Side chains at the interface of a minibinder and a DinB family protein

The starting design is a minibinder of 89 residues in four helices, modelled against a largely helical DinB family protein from a Chloroflexota bacterium. All structures and binding effects described here are computed; none has been measured.

Target sequence: MPLWGEVFSRVGLRLIYNRKHAHCKDPPMTQPNTYTLRLLRAQAHQLSHELALMPAEAMLWKPAPEEWSVHECLTHLRDIERQVFLVRITRVIKEDTPHLPFFDEAAYHKEHWNPDEPIQNILADFVAARAAEVSLLESADWSRTGVHATRGPISLGWLADYTAGHSWEHLSQIMRVRLYHATKKG

Starting binder sequence: MSRFFGYFFDLLNSDDFDEDDFWRLILFFFTFLYMLAEDGDDDDDDGEFSRELFRQFRRFLRRFAKKNPEEFERYFSVFERELDADFDF

Binder helix 2 runs across the target, with W23, I26, L27 and F30 gathered around target M175, and R24 paired with target E169. Helix 1 reaches target Y35, L39 and W168, helix 3 offers D46 to target R38, and helix 4 lies along target L179 and T183. Each candidate is compared with the template, the best design so far. Substitutions always refer to the binder.

The first candidate is E82S, in helix 4, and its predicted binding worsens. The glutamate rests against target L53 and forms a salt bridge with target R178. With serine, the complex cannot be modelled reliably. Serine is short and uncharged, so it probably replaces neither interaction.

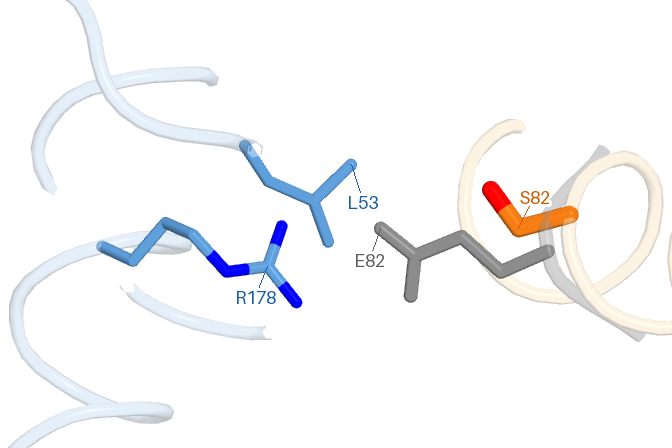
E82S is overlaid on the earlier pose near target L53 and R178, with the old side chain gray, the new one orange and target residues blue. The close-ups each come from a single predicted structure, whose polar contacts are dashed; the discussion ignores those that don't recur across predictions.

The variant with D10A, in helix 1, is predicted to bind about as favorably as the template. Neither aspartate nor alanine keeps a lasting contact with the target. The binder shifts, gaining a salt bridge from R3 to target D161 but losing the hydrogen bond from E38 to target H45, among other exchanges that may cancel out. The template is unchanged.

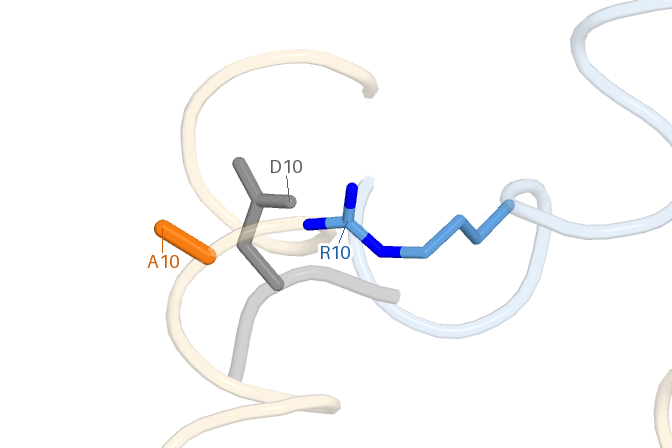
D10A is shown with target R10, the old binder overlaid on the new pose.

Within helix 2, E19V+W23Y+I26F+F28W decreases predicted affinity. In the template, E19 hydrogen-bonds to target Y180, W23 covers target M175, R176, L179 and Y180, I26 meets target M175, and F28 meets target W168. The candidate removes a hydrogen-bonding group and resizes three hydrophobic side chains. No dependable pose emerges, and the blame cannot be divided from this result.

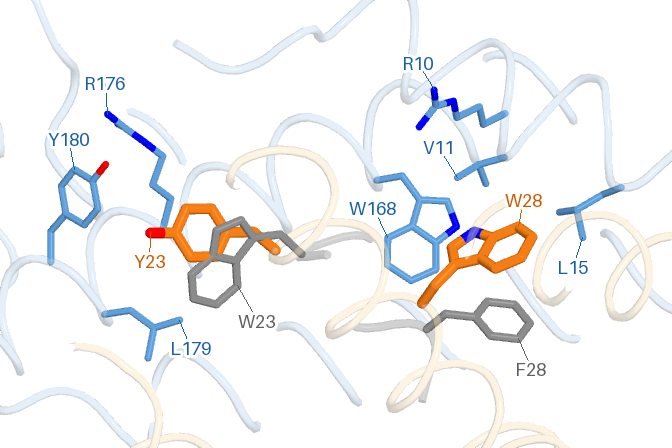
W23Y and F28W are shown among target residues including W168, R176, L179 and Y180.

Next comes I26F alone, and predicted binding worsens. Isoleucine lies against target M175, whereas phenylalanine leaves the binder's placement uncertain. The larger, rigid ring may not fit the space. This substitution could explain the previous result, although that does not clear its three companions.

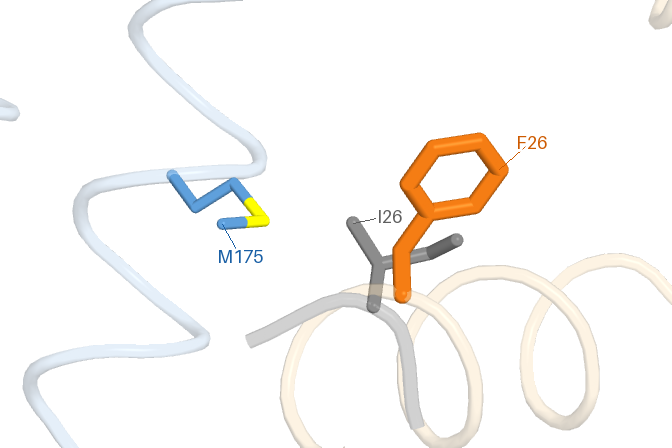
I26F is shown beside target M175.

The modelled L27A variant binds far more favorably than the template. In the middle of helix 2, leucine touches target Q46, W168, L171, S172 and M175. Alanine keeps L171 and S172 and makes a hydrogen bond to target Q46 through the backbone. As the pose adjusts, binder R3 and F4 engage target D161, while a few contacts elsewhere lapse. A likely reading is that leucine props the helix away from the target and a methyl group lets it settle. A side chain with many neighbors can still be too big. This candidate becomes the template.

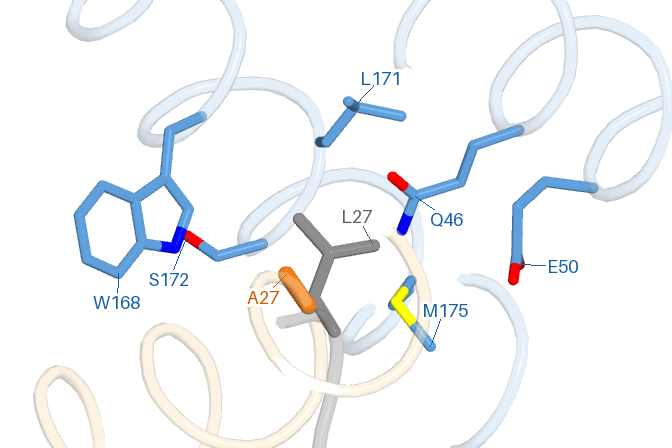
L27A is shown with target Q46, E50, W168, L171, S172 and M175.

With R24E+D39N+R74H+F79H, predicted affinity falls sharply. In helix 2, R24 lies against target W168 and pairs with target E169; glutamate only grazes E169 and brings a like charge to it. In a loop, D39N gives up a salt bridge to target R38. In helix 4, R74H still touches target T183 but loses its hydrogen bond, and F79H trades hydrophobic contact with target M175 and L179 for hydrogen bonds to target E50 and R178. The lost charge pairs are plausible causes, but none is tested separately.

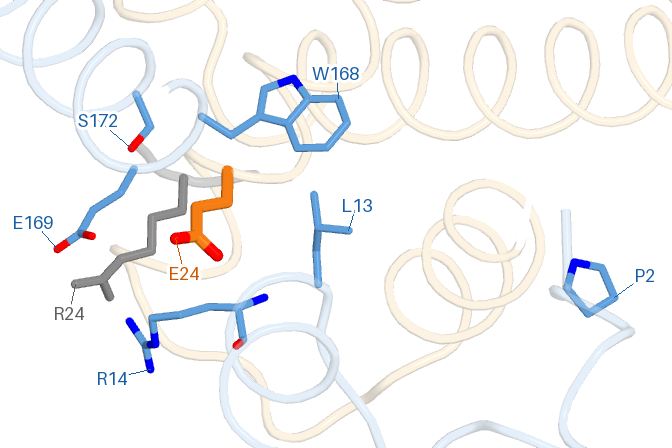
R24E is shown among target residues including W168, E169 and S172.

For F72Y, in helix 4, the prediction is weaker binding. Neither ring holds a contact with the target, so the contacts do not explain the loss, although the pose moves. The template stays.

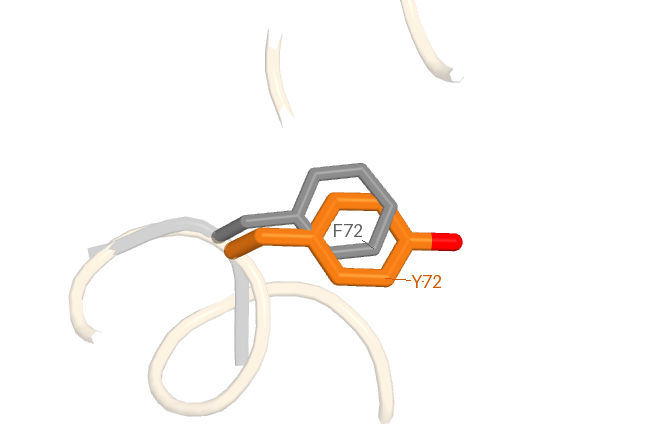
F72Y is shown with no target residue near enough to draw.

The M1Q+R3L+F9Y+D46T variant is predicted to bind less favorably than the template. At the N-terminus, M1Q loses contact with target Y35. In helix 1, R3L removes the salt bridge to target D161, and position 9 stays off the interface. In helix 3, D46T loses both a hydrogen bond to target Y35 and a salt bridge to target R38. Neutral side chains cannot replace these charge pairs, which may account for the decline, though the individual shares are unknown.

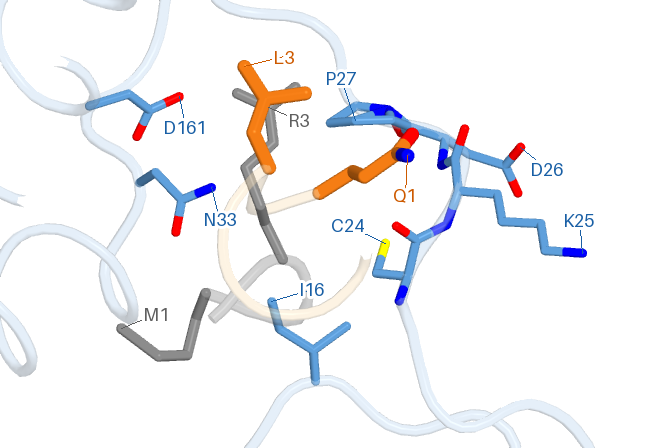
R3L and M1Q are shown among target residues including D26, N33 and D161.

In the loop after helix 2, G40P leaves predicted affinity about the same. Neither residue engages the target steadily. Proline restricts the backbone, and the shifted pose separates binder D86 from target H49, apparently at little cost. The template keeps glycine.

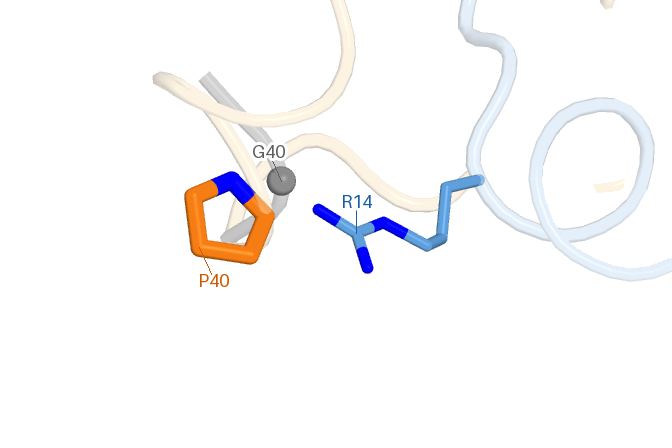
G40P is shown with target R14, the old binder overlaid on the new pose.

The next candidate is S2V+Y7W+F49M+E82Y, and predicted binding worsens greatly. Position 2 makes no lasting contact either way. Y7W leaves target W168 for V11, and F49M, in helix 3, lets go of target Y17. Tyrosine at 82 reaches target E50, M175, R178 and L179 but cannot form the salt bridge. Binder R3 and F4 also lose target D161. The result agrees with E82S in suggesting that the charge at 82 matters, but the other substitutions may contribute.

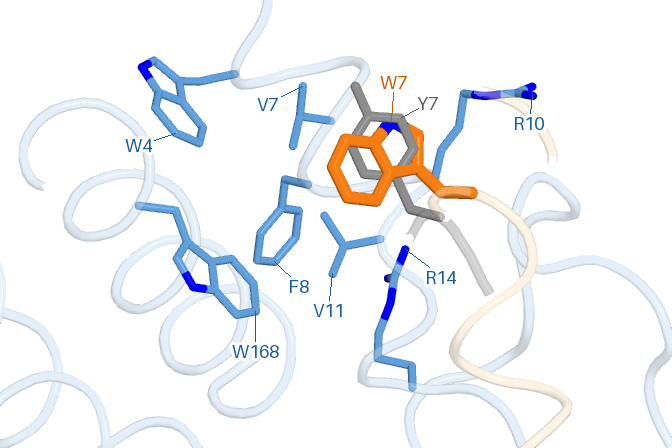
Y7W is shown among target residues including F8, V11 and W168.

The F4Y+A27L+D46A+F49E variant is predicted to bind far less favorably than the template and has no reliable pose. F4Y adds a hydroxyl in mostly hydrophobic surroundings, including target F8, L39, A164 and W168. A27L restores the bulky leucine, D46A removes the carboxylate that holds target Y35 and R38, and F49E replaces the ring against target Y17 with a charge. The earlier comparison at 27 makes leucine a strong suspect, though perhaps not the only one.

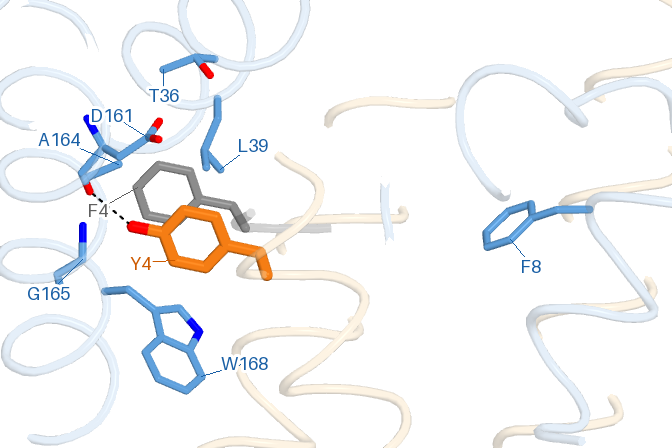
F4Y is shown among target residues including F8, L39, A164 and W168.

Within helix 2, F30M greatly decreases predicted affinity. Phenylalanine sits against target M175, while methionine merely brushes target M175 and Q46. The binder shifts, and its M1, R3 and F28 lose contacts too. Both side chains are hydrophobic, so shape is the likely issue: a flat, rigid ring seems to support the pose as a flexible chain cannot.

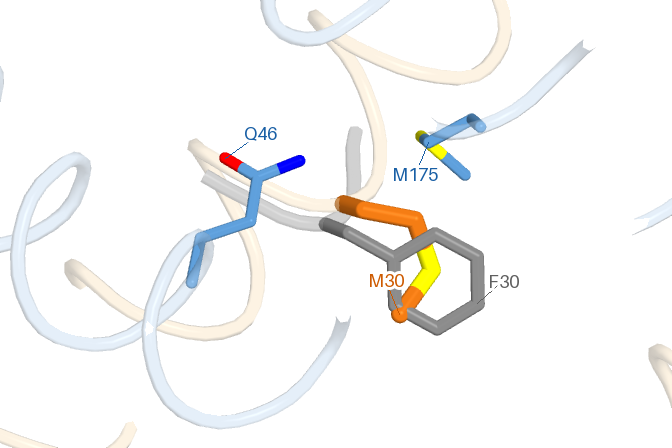
F30M is shown with target Q46 and M175.

With S2H+F4L+Y34F+F89V, predicted binding improves. Where serine has no steady partner, H2 lies against target Y35 and hydrogen-bonds to target T36, although binder M1 loses Y35. The smaller L4 keeps target L39, A164 and W168 while releasing W4, F8 and D161. In helix 2, Y34F gives up a hydrogen bond to target H49, but its ring now spans target A42, H45, Q46 and H49. Position 89 stays clear of the target. The new contacts at 2 and 34 are plausible sources of the gain, but neither is isolated. All four substitutions enter the template.

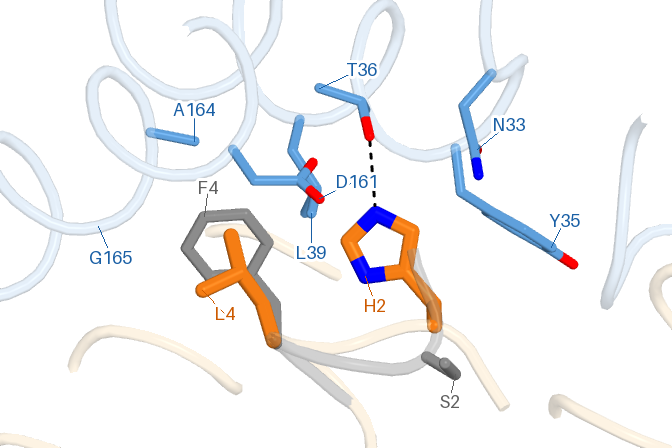
F4L and S2H are shown with target residues including Y35, T36, L39 and A164, the old binder overlaid on the new pose.

The R3V+A37E+F79M+D84L variant is expected to bind about as favorably as this template. R3 now only skims target W158 and D161, whereas valine contacts target L15, Y17 and D161. Position 37 has no steady partner before or after. D84L removes a negative charge near target E6, but F79M trades a ring against target W4, M175 and L179 for a faint touch of L179. Gains and losses may offset each other, and none of these substitutions is kept.

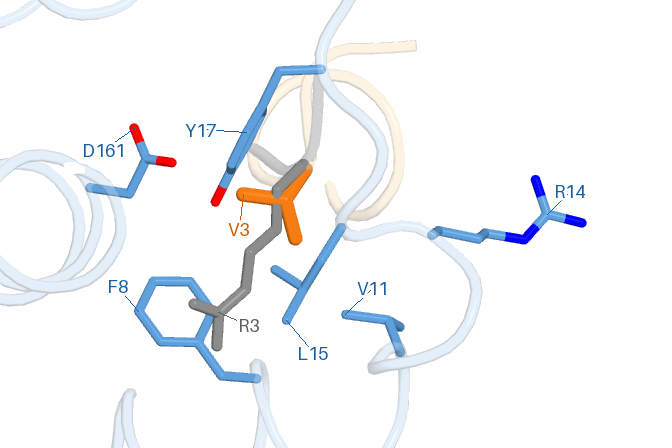
R3V is shown with target residues including L15, Y17 and D161, the old binder overlaid on the new pose.

Made in the current template, G40P again has little effect on predicted affinity. The loop position still lacks a lasting contact. Binder M1 regains target Y35, while binder L4 and D86 lose target L39 and H49, respectively. Proline appears tolerated but offers no clear advantage, so glycine stays.

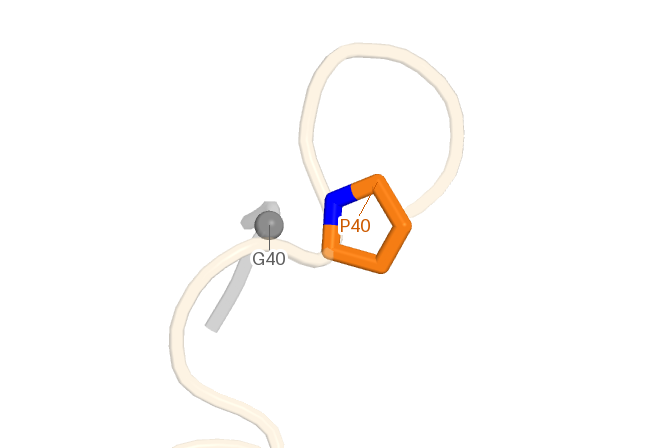
G40P is shown with no target residue within drawing range.

The best design therefore carries S2H+F4L+L27A+Y34F+F89V. It is predicted to bind far better than the starting design, and its interface is modelled with confidence.

Final binder sequence: MHRLFGYFFDLLNSDDFDEDDFWRLIAFFFTFLFMLAEDGDDDDDDGEFSRELFRQFRRFLRRFAKKNPEEFERYFSVFERELDADFDV

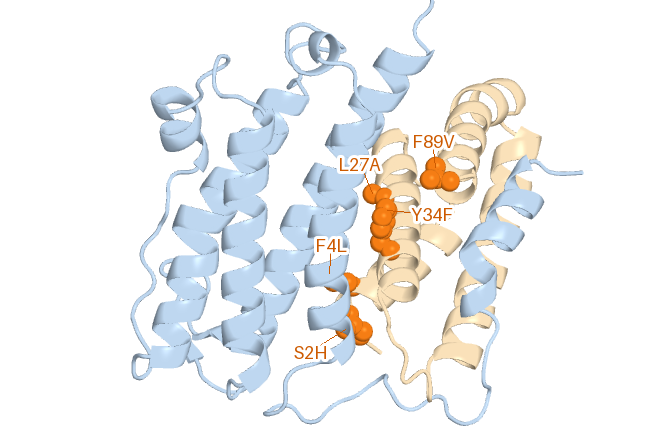
The whole final complex is shown with the target pale blue, the binder pale orange and the side chains that differ from the start as orange spheres.

Against this target, the predictions favor a closely fitted helix 2. Single substitutions give the clearest guidance: a small alanine at binder position 27 against target L171 and S172, isoleucine at 26 and an aromatic ring at 30 beside target M175, and glutamate at 82 facing target R178. Phenylalanine is also preferred to tyrosine at 72, for reasons the contacts do not reveal.

Grouped substitutions give more tentative support to hydrophobic binder side chains around that center: L4, Y7 and F28 against target W168, W23 and F79 against target M175 and L179, and F34 along target A42 to H49. They also favor H2 beside target Y35 and T36, and complementary charges, with binder R24 facing target E169 and binder D39 and D46 facing target R38. The models disfavor added bulk at 26 or 27, a flexible chain in place of the ring at 30, and removal or reversal of the paired charges at 24, 46 and 82.